User: The target is a bacterial HTH MarR-type domain-containing protein, with this sequence: MNQKKGVSRTTEVRRIPHLNGPHELLELFYPIHYTVGMTIEDTLRSGKALNRHQTVIMWLIRSQGVDGKLMRRKFVEKAMMDWFEITSSSVSKALRAMSKPPLGLIQIMEDPDSGREKLIKLTPKGERFMLQMVTNGQALMRWAIDYMTPEEVDMGVHFLSLVARIFENAPRPREESDQDRTAPAR

The starting design is this minibinder: MSSSSSFDRFMKKLQSVSPYLIKILKDIEKVIKKLSSGGGDDDDDLEDELLDAIIDLFFYIFFVF

The predicted pose of the binder on its target:
């Protein structure tokens, strides 16, 4: 009647065979990343005729925008160019398509305080679509979390926090200078 | 030319998203703490906030990345 508390699994831990450091960790990660990434994309796209980059732009506005609906165009452009290695003109084309029929999800406007900055703002149609994205995303995450115990959630948060901190300071190639890019890795 | 160019792109992207991940994970911890204390506010709003933060986390880890 009371759930079994403190299930002792210290002697029955399911072992991941042959974990030999970072190489095998990445081998486990890639198929999971592919599957989860496609699921997230399909969920946020919400059955609309957005392409991948436009879907990312919409959620970026939700994630980093003022009140989840207003964002500097240059920040969006830099993020997209950094993340997907696409050109500024490709981002501009995606944004312009999002601002016109049949999408009409954003409007591009002048910043009244800057005069030289452009802002991206969700239209009323864009706000309604964002609500759909949030609703669908919440349903997916509720479904996924219900498969996990509170202990498993805590372990996941702890692991991701460690990974994020470790790689924030990772010894990485410095800014790409022509000389440094020609050095072979050992 | 070495295959490390794929790895360099992977690490550069990880570095660009890490600050967002750290912030999101801290926000998740705060919301979980409020939910555990029996929150003075609407628990439905806190649950929605938690789910939004988890969507955000998965967005950066699995969709952007």
């Amino acid at each position: 009647m009371n759930q079994k508390k403190g299930v002792s699994r210290t002697t029955e831990v399911r072992r991941i065979p042959h974990l030999n450091g970072p190489h095998e960790l990445l081998e486990l990660f890639y198929p999971i990343h592919y599957t989860v990434g496609m699921t997230i994309e399909d969920t946020l796209r919400s059955g609309k005729a957005l392409n991948r980059h436009q879907t990312v732009i919409m959620w970026l506005i939700r994630s980093q925008g003022v009140d989840g609906k207003l964002m500097r165009r240059k920040f969006v452009e830099k993020a997209m160019m950094d993340w997907f290695e696409i050109t500024s003109s490709s981002v501009s084309k995606a944004l312009r398509a999002m601002s016109k029929p049949p999408l009409g999800l954003i409007q591009i406007m002048e910043d009244p305080d800057s005069g030289r900055e452009k802002l991206i703002k969700l239209t009323p149609k864009g706000e309604r679509f964002m609500l759909q994205m949030v609703t669908n995303g919440q349903a997916l995450m509720r479904w996924a979390i219900d498969y996990m115990t509170p202990e498993e959630v805590d372990m996941g948060v702890h692991f991701l926090s460690l990974v994020a901190r470790i790689f924030e300071n990772a010894p990485r190639p410095r800014e790409e200078s022509d000389q440094d890019r020609t050095a072979p890795a050992r | 030319m070495s295959s490390s160019s794929s790895f360099d792109r992977f690490m550069k992207k990880l570095q660009s998203v890490s600050p967002y991940l750290i912030k999101i994970l801290k926000d998740i911890e705060k919301v979980i703490k409020k939910l555990s204390s029996g929150g003075g506010d609407d628990d439905d709003d806190l649950e929605d906030e938690l789910l939004d933060a988890i969507i955000d986390l998965f967005f950066y880890i699995f969709f952007v990345f």

How does it sit?

Advisor: It presents two helices to a largely helical site. The second lays Ile55, Phe58, Phe59, Phe62 and Phe63 against a hydrophobic target surface that includes Val36, Ile40, Val56, Trp59 and Met141. The first reaches the target's Trp83 and the stretch from Val157 to Glu168. Every structure and binding effect here is computed, not measured.

User: Each round mutates the incumbent, the best binder so far. First comes Phe58His, where the phenylalanine touches the target's Val36, Ile40 and Met141. What happens to the bound state?

Advisor: It is predicted to be greatly destabilised, with no reliable placement for the binder. A polar imidazole probably suits these greasy neighbours poorly. The starting design stays.

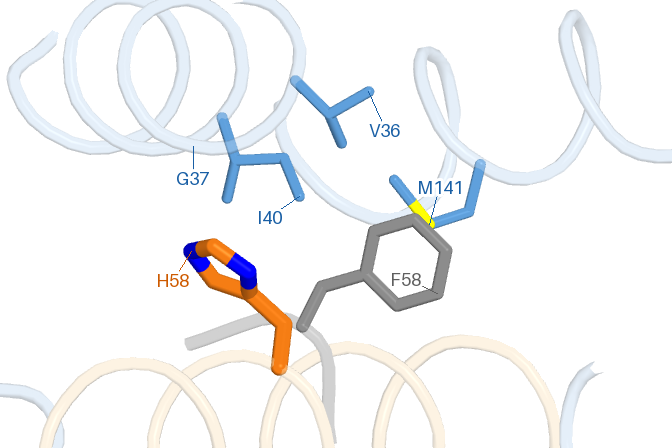
Phe58His near the target's Val36, Ile40 and Met141, with the old side chain gray, the new one orange and target residues blue. The close-ups each come from a single predicted structure, whose polar contacts are dashed; the text counts only contacts that most of the models share.

User: Ile55 rests against the target's Trp59, Gly137, Gln138 and Met141. Is Ile55Phe affinity-enhancing, reducing or neutral?

Advisor: Affinity-enhancing, by prediction, and it becomes the incumbent. The ring gives up Gln138 but keeps the other partners and adds the target's Ile40, Thr43, Leu44 and Leu140. It likely fills hydrophobic space that isoleucine leaves empty.

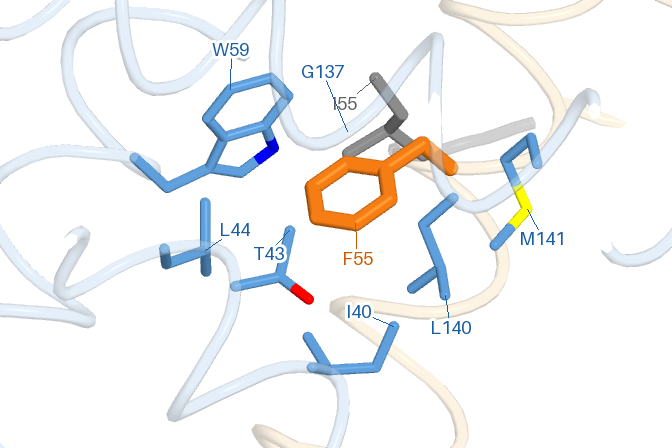
Ile55Phe among the target's Ile40, Leu44, Trp59, Leu140 and Met141.

User: Next are Leu51Tyr, Phe55Ile, Asp56Tyr and Val64Trp. On the target, Leu51 meets Gln138, Met141 and Arg142, Phe55 fills its pocket, Asp56 hydrogen-bonds to Trp59 and Ser63, and Val64 touches Trp83. Should these go into affinity maturation?

Advisor: No; they are predicted to undermine binding severely, leaving the pose uncertain. The starting design docks with Ile55, so that reversion is unlikely to be the whole cause. Three new bulky rings may crowd the interface.

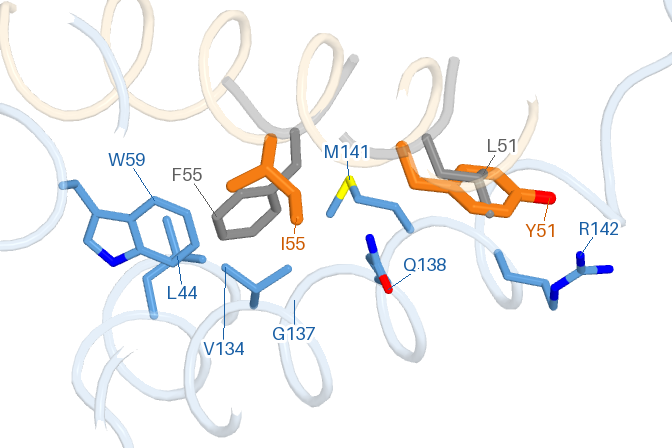
Phe55Ile and Leu51Tyr near the target's Trp59, Gln138, Met141 and Arg142.

User: Does binding survive Lys13Ile, Ile22Val, Ile61Val and Phe63Asn intact? Lys13 hydrogen-bonds to the target's Trp83 backbone, Ile22 meets its Ala164 and Glu168, Ile61 its Leu160, and Phe63 nestles among its Ile40, Glu41, Leu44, Arg52, Thr55 and Val56.

Advisor: No, predicted binding weakens drastically, and no dependable complex emerges. Swapping a well-enclosed ring for a small polar amide is a plausible cause, though any of the four could contribute.

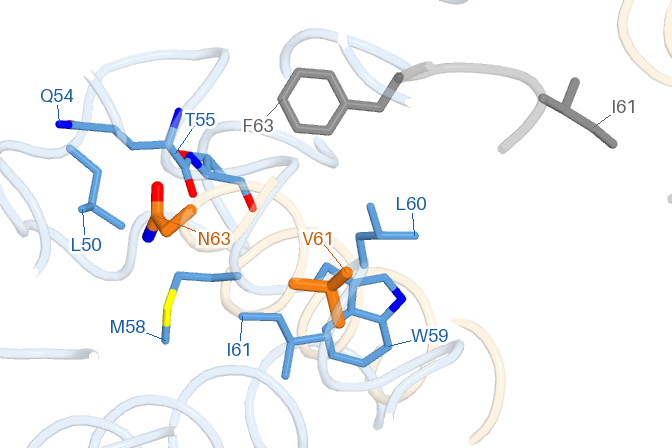
Phe63Asn and Ile61Val overlaid on the incumbent's pose, with the target's Thr55, Met58, Trp59 and Leu60.

User: Would the binder hold more firmly with Lys13Glu, Leu51Phe, Asp52Leu and Phe59Ile? Lys13 and Leu51 sit as before. Asp52 forms a salt bridge with the target's Arg62 and a hydrogen bond with its Gln138, while Phe59 touches its Leu44, Val56 and Trp59.

Advisor: No, far less firmly in the prediction, with no trustworthy pose. Leucine cannot replace the aspartate's polar bonds, and isoleucine offers less surface than phenylalanine, but their effects cannot be separated from the rest.

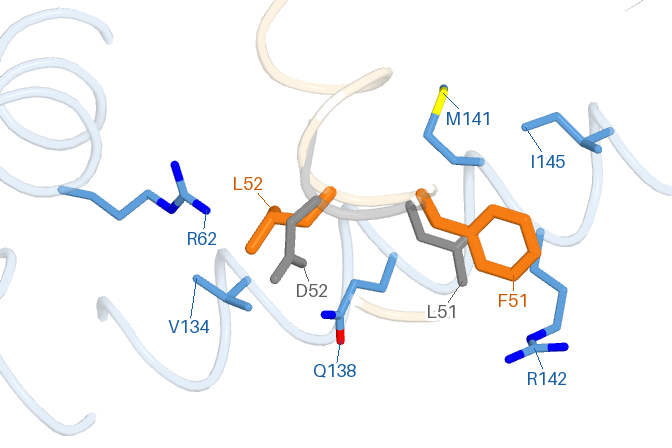
Leu51Phe and Asp52Leu beside the target's Arg62, Gln138, Met141 and Arg142.

User: What is the net effect of Tyr20Arg, Ile22Val, Phe59Leu and Val64Ile? Tyr20 lies against the target's Gln64 and Trp83, and the others keep the partners already described.

Advisor: A large predicted loss, with the binding mode unresolved. Two aromatic contacts go at once, which may matter more than the modest changes at the binder's positions 22 and 64.

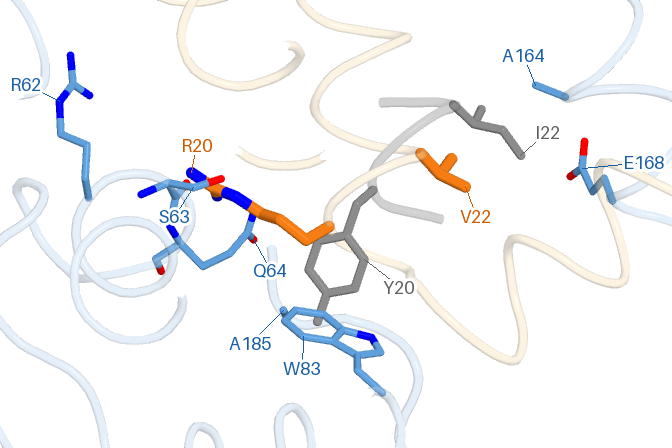
Tyr20Arg and Ile22Val overlaid on the incumbent's pose, near the target's Gln64, Trp83, Ala164 and Glu168.

User: Now Val17Leu, Leu25Ile, Ile32Tyr and Phe63Tyr. Val17 touches the target's Trp83, Leu25 meets its Leu160 and Ser161, Ile32 only grazes its Val157, and Phe63 occupies the pocket by its Glu41. How does the bound state respond?

Advisor: It is stabilised in the prediction, and all four carry forward in the new incumbent. Tyr32 lies along the target's Val153, Asp154 and Val157, hydrogen-bonding to Asp154. Tyr63 keeps the old contacts and adds a hydrogen bond to the target's Glu41 and a backbone one with its Arg52. Leu17 stays on the target's Trp83, and Ile25 trades Ser161 for Ala164. The binder's Lys26 and Glu29 also gain salt bridges to the target's Glu168 and Arg165. The tyrosines plausibly help by combining packing with polar bonds, but neither is tested alone.

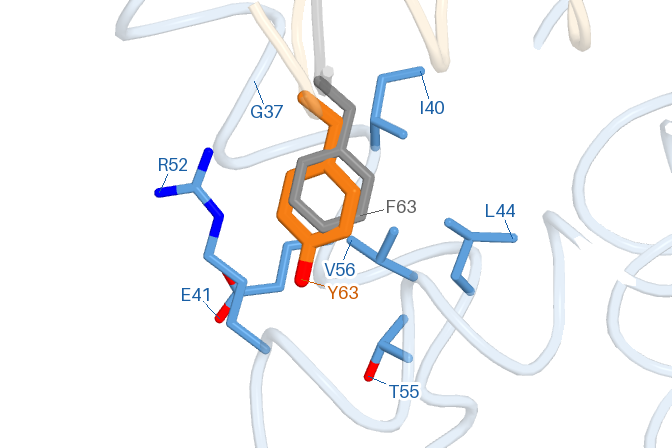
Phe63Tyr among the target's Ile40, Glu41, Leu44, Arg52 and Val56.

User: How would you categorise Asp27Lys, Tyr32Ile, Phe55Leu and Tyr63Phe? Asp27 has no lasting target contact, and the three rings sit as just described.

Advisor: Affinity-reducing, as computed. Neither Lys27 nor Ile32 engages the target steadily. Leu55 falls short of the target's Ile40, Thr43 and Leu140, and Phe63 keeps its packing but loses its hydrogen bonds. The cost probably comes from giving up several recently gained contacts together.

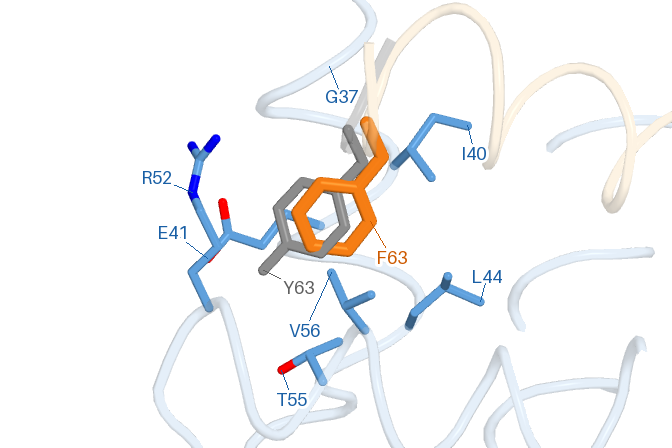
Tyr63Phe beside the target's Ile40, Glu41, Arg52 and Val56.

User: Do Leu17Tyr, Phe55Val, Leu57Ser and Phe65Ile belong in affinity maturation? Leu17 touches the target's Trp83, Phe55 its pocket by Trp59, and Leu57 its Leu160, while Phe65 brushes its His33.

Advisor: No; predicted binding suffers badly, and the binder finds no convincing position. Valine and serine would both remove hydrophobic bulk from the second helix, a likely but unisolated cause.

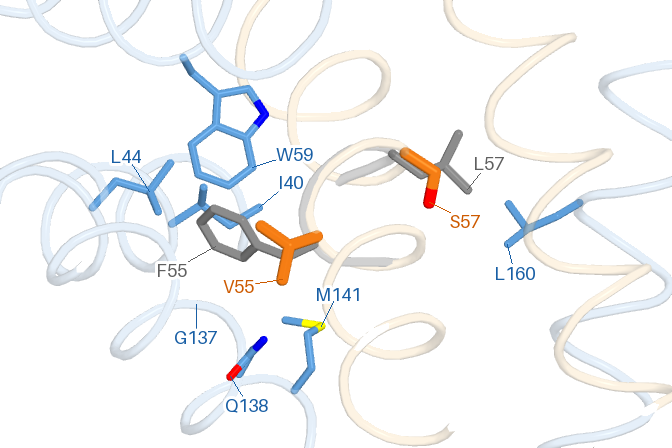
Phe55Val and Leu57Ser near the target's Ile40, Trp59, Met141 and Leu160.

User: Does binding come through Phe10Val, Asp48Glu, Phe55Tyr and Tyr60Trp intact? Phe10 touches the target's Leu26, Asp48 pairs with its Arg142, Phe55 is in its pocket, and Tyr60 hydrogen-bonds to its Ser63 while leaning on its Trp83.

Advisor: No, it is predicted to weaken sharply. Val10 loses steady contact, and Glu48 drops the salt bridge. Tyr55 misses the target's Thr43 and Leu140, while Trp60 adds the target's Trp59 and Leu60 but forfeits the hydrogen bond. The binder's Tyr63 also loses its bond to the target's Glu41. Extra bulk apparently cannot repay these scattered losses.

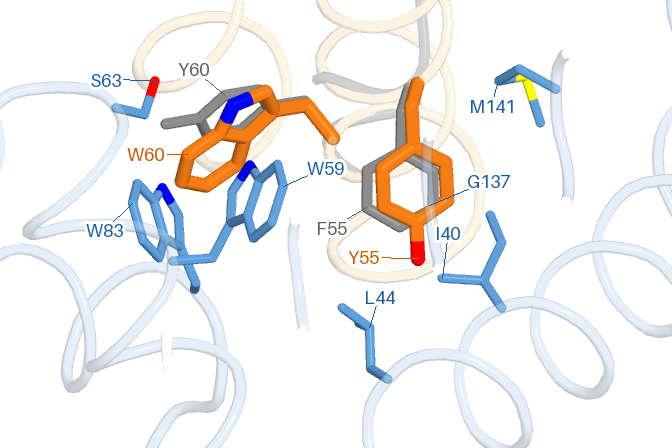
Phe55Tyr and Tyr60Trp with the target's Leu44, Trp59, Ser63 and Trp83.

User: Ser3 sits in a loop without steady target contact. Would Ser3Lys give a firmer hold?

Advisor: No, the predicted hold is about as firm as before, so the incumbent stays. The lysine also finds no partner, which likely explains it. Elsewhere, the binder's Arg9 gains a salt bridge to the target's Glu85, while the binder's Glu29 loses its own.

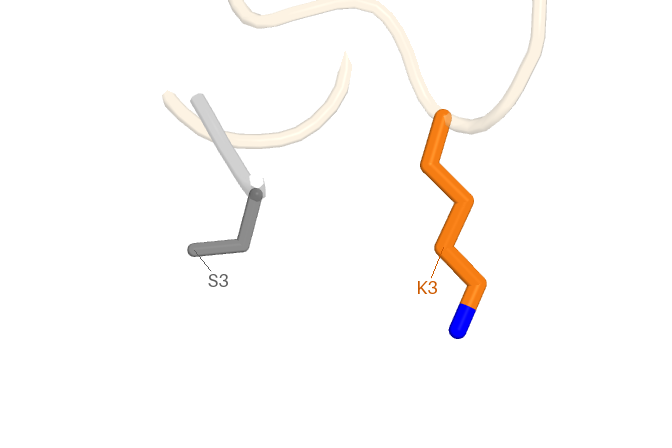
Ser3Lys with the old binder overlaid on the new pose and no target residue near enough to draw.

User: Gln15 touches the target's Arg172. What is the net effect of Gln15Ile?

Advisor: No net effect is predicted, and the mutation is not kept. Isoleucine makes no lasting contact, suggesting that this touch on a target loop contributes little.

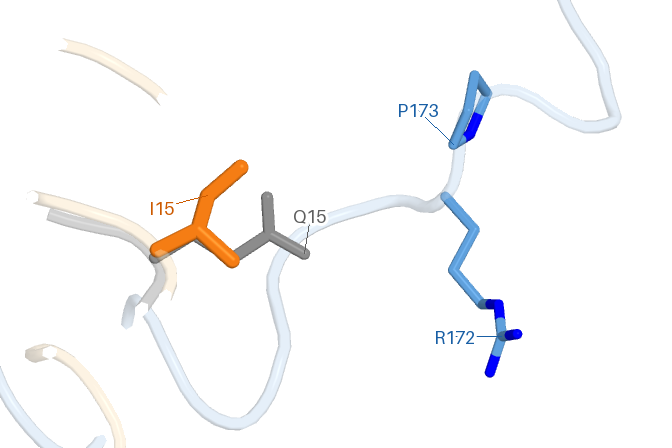
Gln15Ile near the target's Arg172 and Pro173.

User: How do Leu17Met, Tyr32Arg, Phe58Met and Tyr63Phe affect the bound state? On the target, Leu17 meets Trp83, Tyr32 bonds to Asp154, Phe58 now rests on Met141, and Tyr63 bonds to Glu41.

Advisor: It is predicted to be destabilised. Both methionines keep their partners. Arg32 forms a salt bridge with the target's Asp154 but leaves Val153 and Val157, and Phe63 cannot hydrogen-bond to Glu41. The binder's Lys26 also loses its salt bridge. The new charge pair seemingly cannot offset all this.

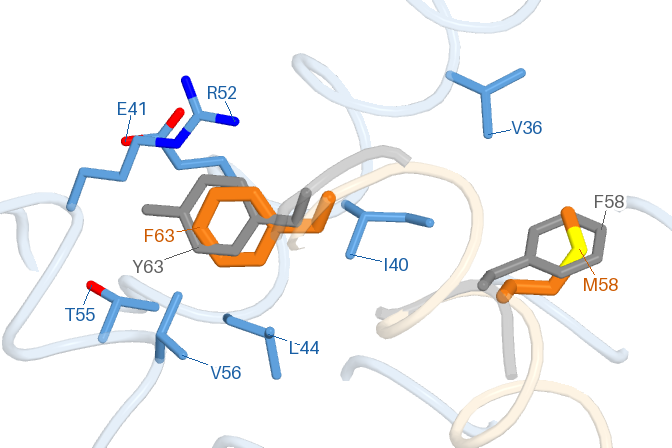
Tyr63Phe and Phe58Met near the target's Val36, Ile40, Glu41 and Arg52.

User: Which category fits Gln15Glu, Leu17Met, Tyr32Asn and Phe65Met? Their present target partners are Arg172 for Gln15, Trp83 for Leu17, the Asp154 patch for Tyr32 and, faintly, His33 for Phe65.

Advisor: Affinity-reducing, by prediction. Glu15 and Met65 only skim those partners, and Met17 keeps its contact. Asn32 still bonds to the target's Asp154 and touches Val157 but misses Val153, while the binder's Tyr63 loses its bond to the target's Glu41. This hints that ring surface matters at position 32, without proving it.

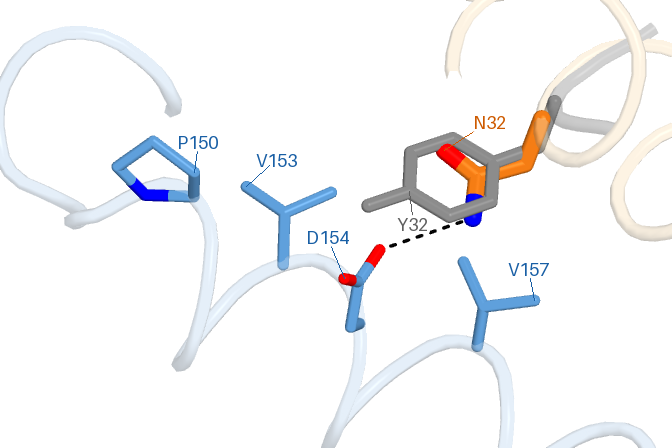
Tyr32Asn beside the target's Val153, Asp154 and Val157.

User: Should affinity maturation take up Lys12Ile, Glu29Asn, Asp52Gln and Phe59Asp? On the target, Lys12 grazes Glu175, Glu29 bonds to Ser161 and Arg165, Asp52 to Arg62 and Gln138, and Phe59 lies against Leu44, Val56 and Trp59.

Advisor: No; they are predicted to damage binding heavily, leaving no credible pose. Two salt-bridging charges vanish and a carboxylate replaces a ring in hydrophobic surroundings, all of which could hurt.

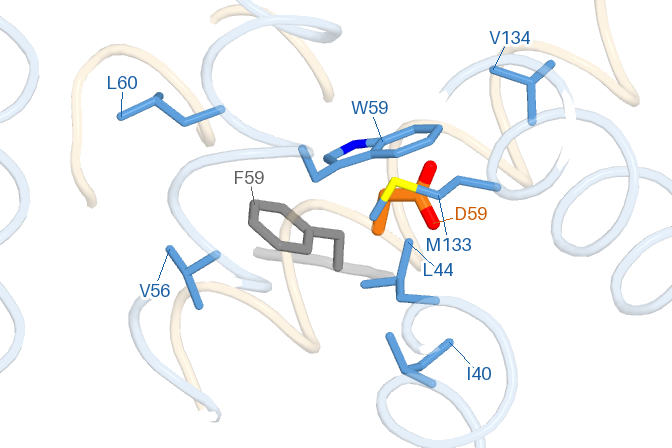
Phe59Asp overlaid on the incumbent's pose, among the target's Leu44, Val56 and Trp59.

User: Which design comes out best?

Advisor: The round seven incumbent, carrying Val17Leu, Leu25Ile, Ile32Tyr, Ile55Phe and Phe63Tyr. It has a confidently modelled interface and is predicted to bind far better than the start.

Its sequence is: MSSSSSFDRFMKKLQSLSPYLIKIIKDIEKVYKKLSSGGGDDDDDLEDELLDAIFDLFFYIFYVF

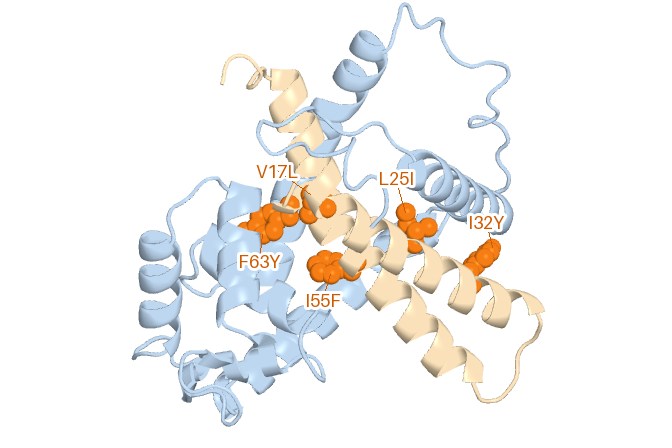
The final complex, with the target pale blue, the binder pale orange and side chains that differ from the start as orange spheres.

User: What does this target want from a binder?

Advisor: The predictions favor an aromatic second helix. The clearest evidence, from single mutations, is for phenylalanine over isoleucine at binder position 55 and over histidine at 58. Grouped mutations support keeping Phe59, whose every replacement accompanies a lost pose, and tyrosines at 32 and 63, which pack while hydrogen-bonding to the target's Asp154 and Glu41.

More tentatively, they favor binder carboxylates at 29, 48 and 52 facing the target's Arg165, Arg142 and Arg62, and keeping the binder's Lys13, Tyr20 and Tyr60 around the target's Trp83. Binder positions 3 and 15 appear tolerant. The predictions disfavor shrinking the core side chains, putting polar groups at 58 or 59, and adding bulk at the expense of existing hydrogen bonds.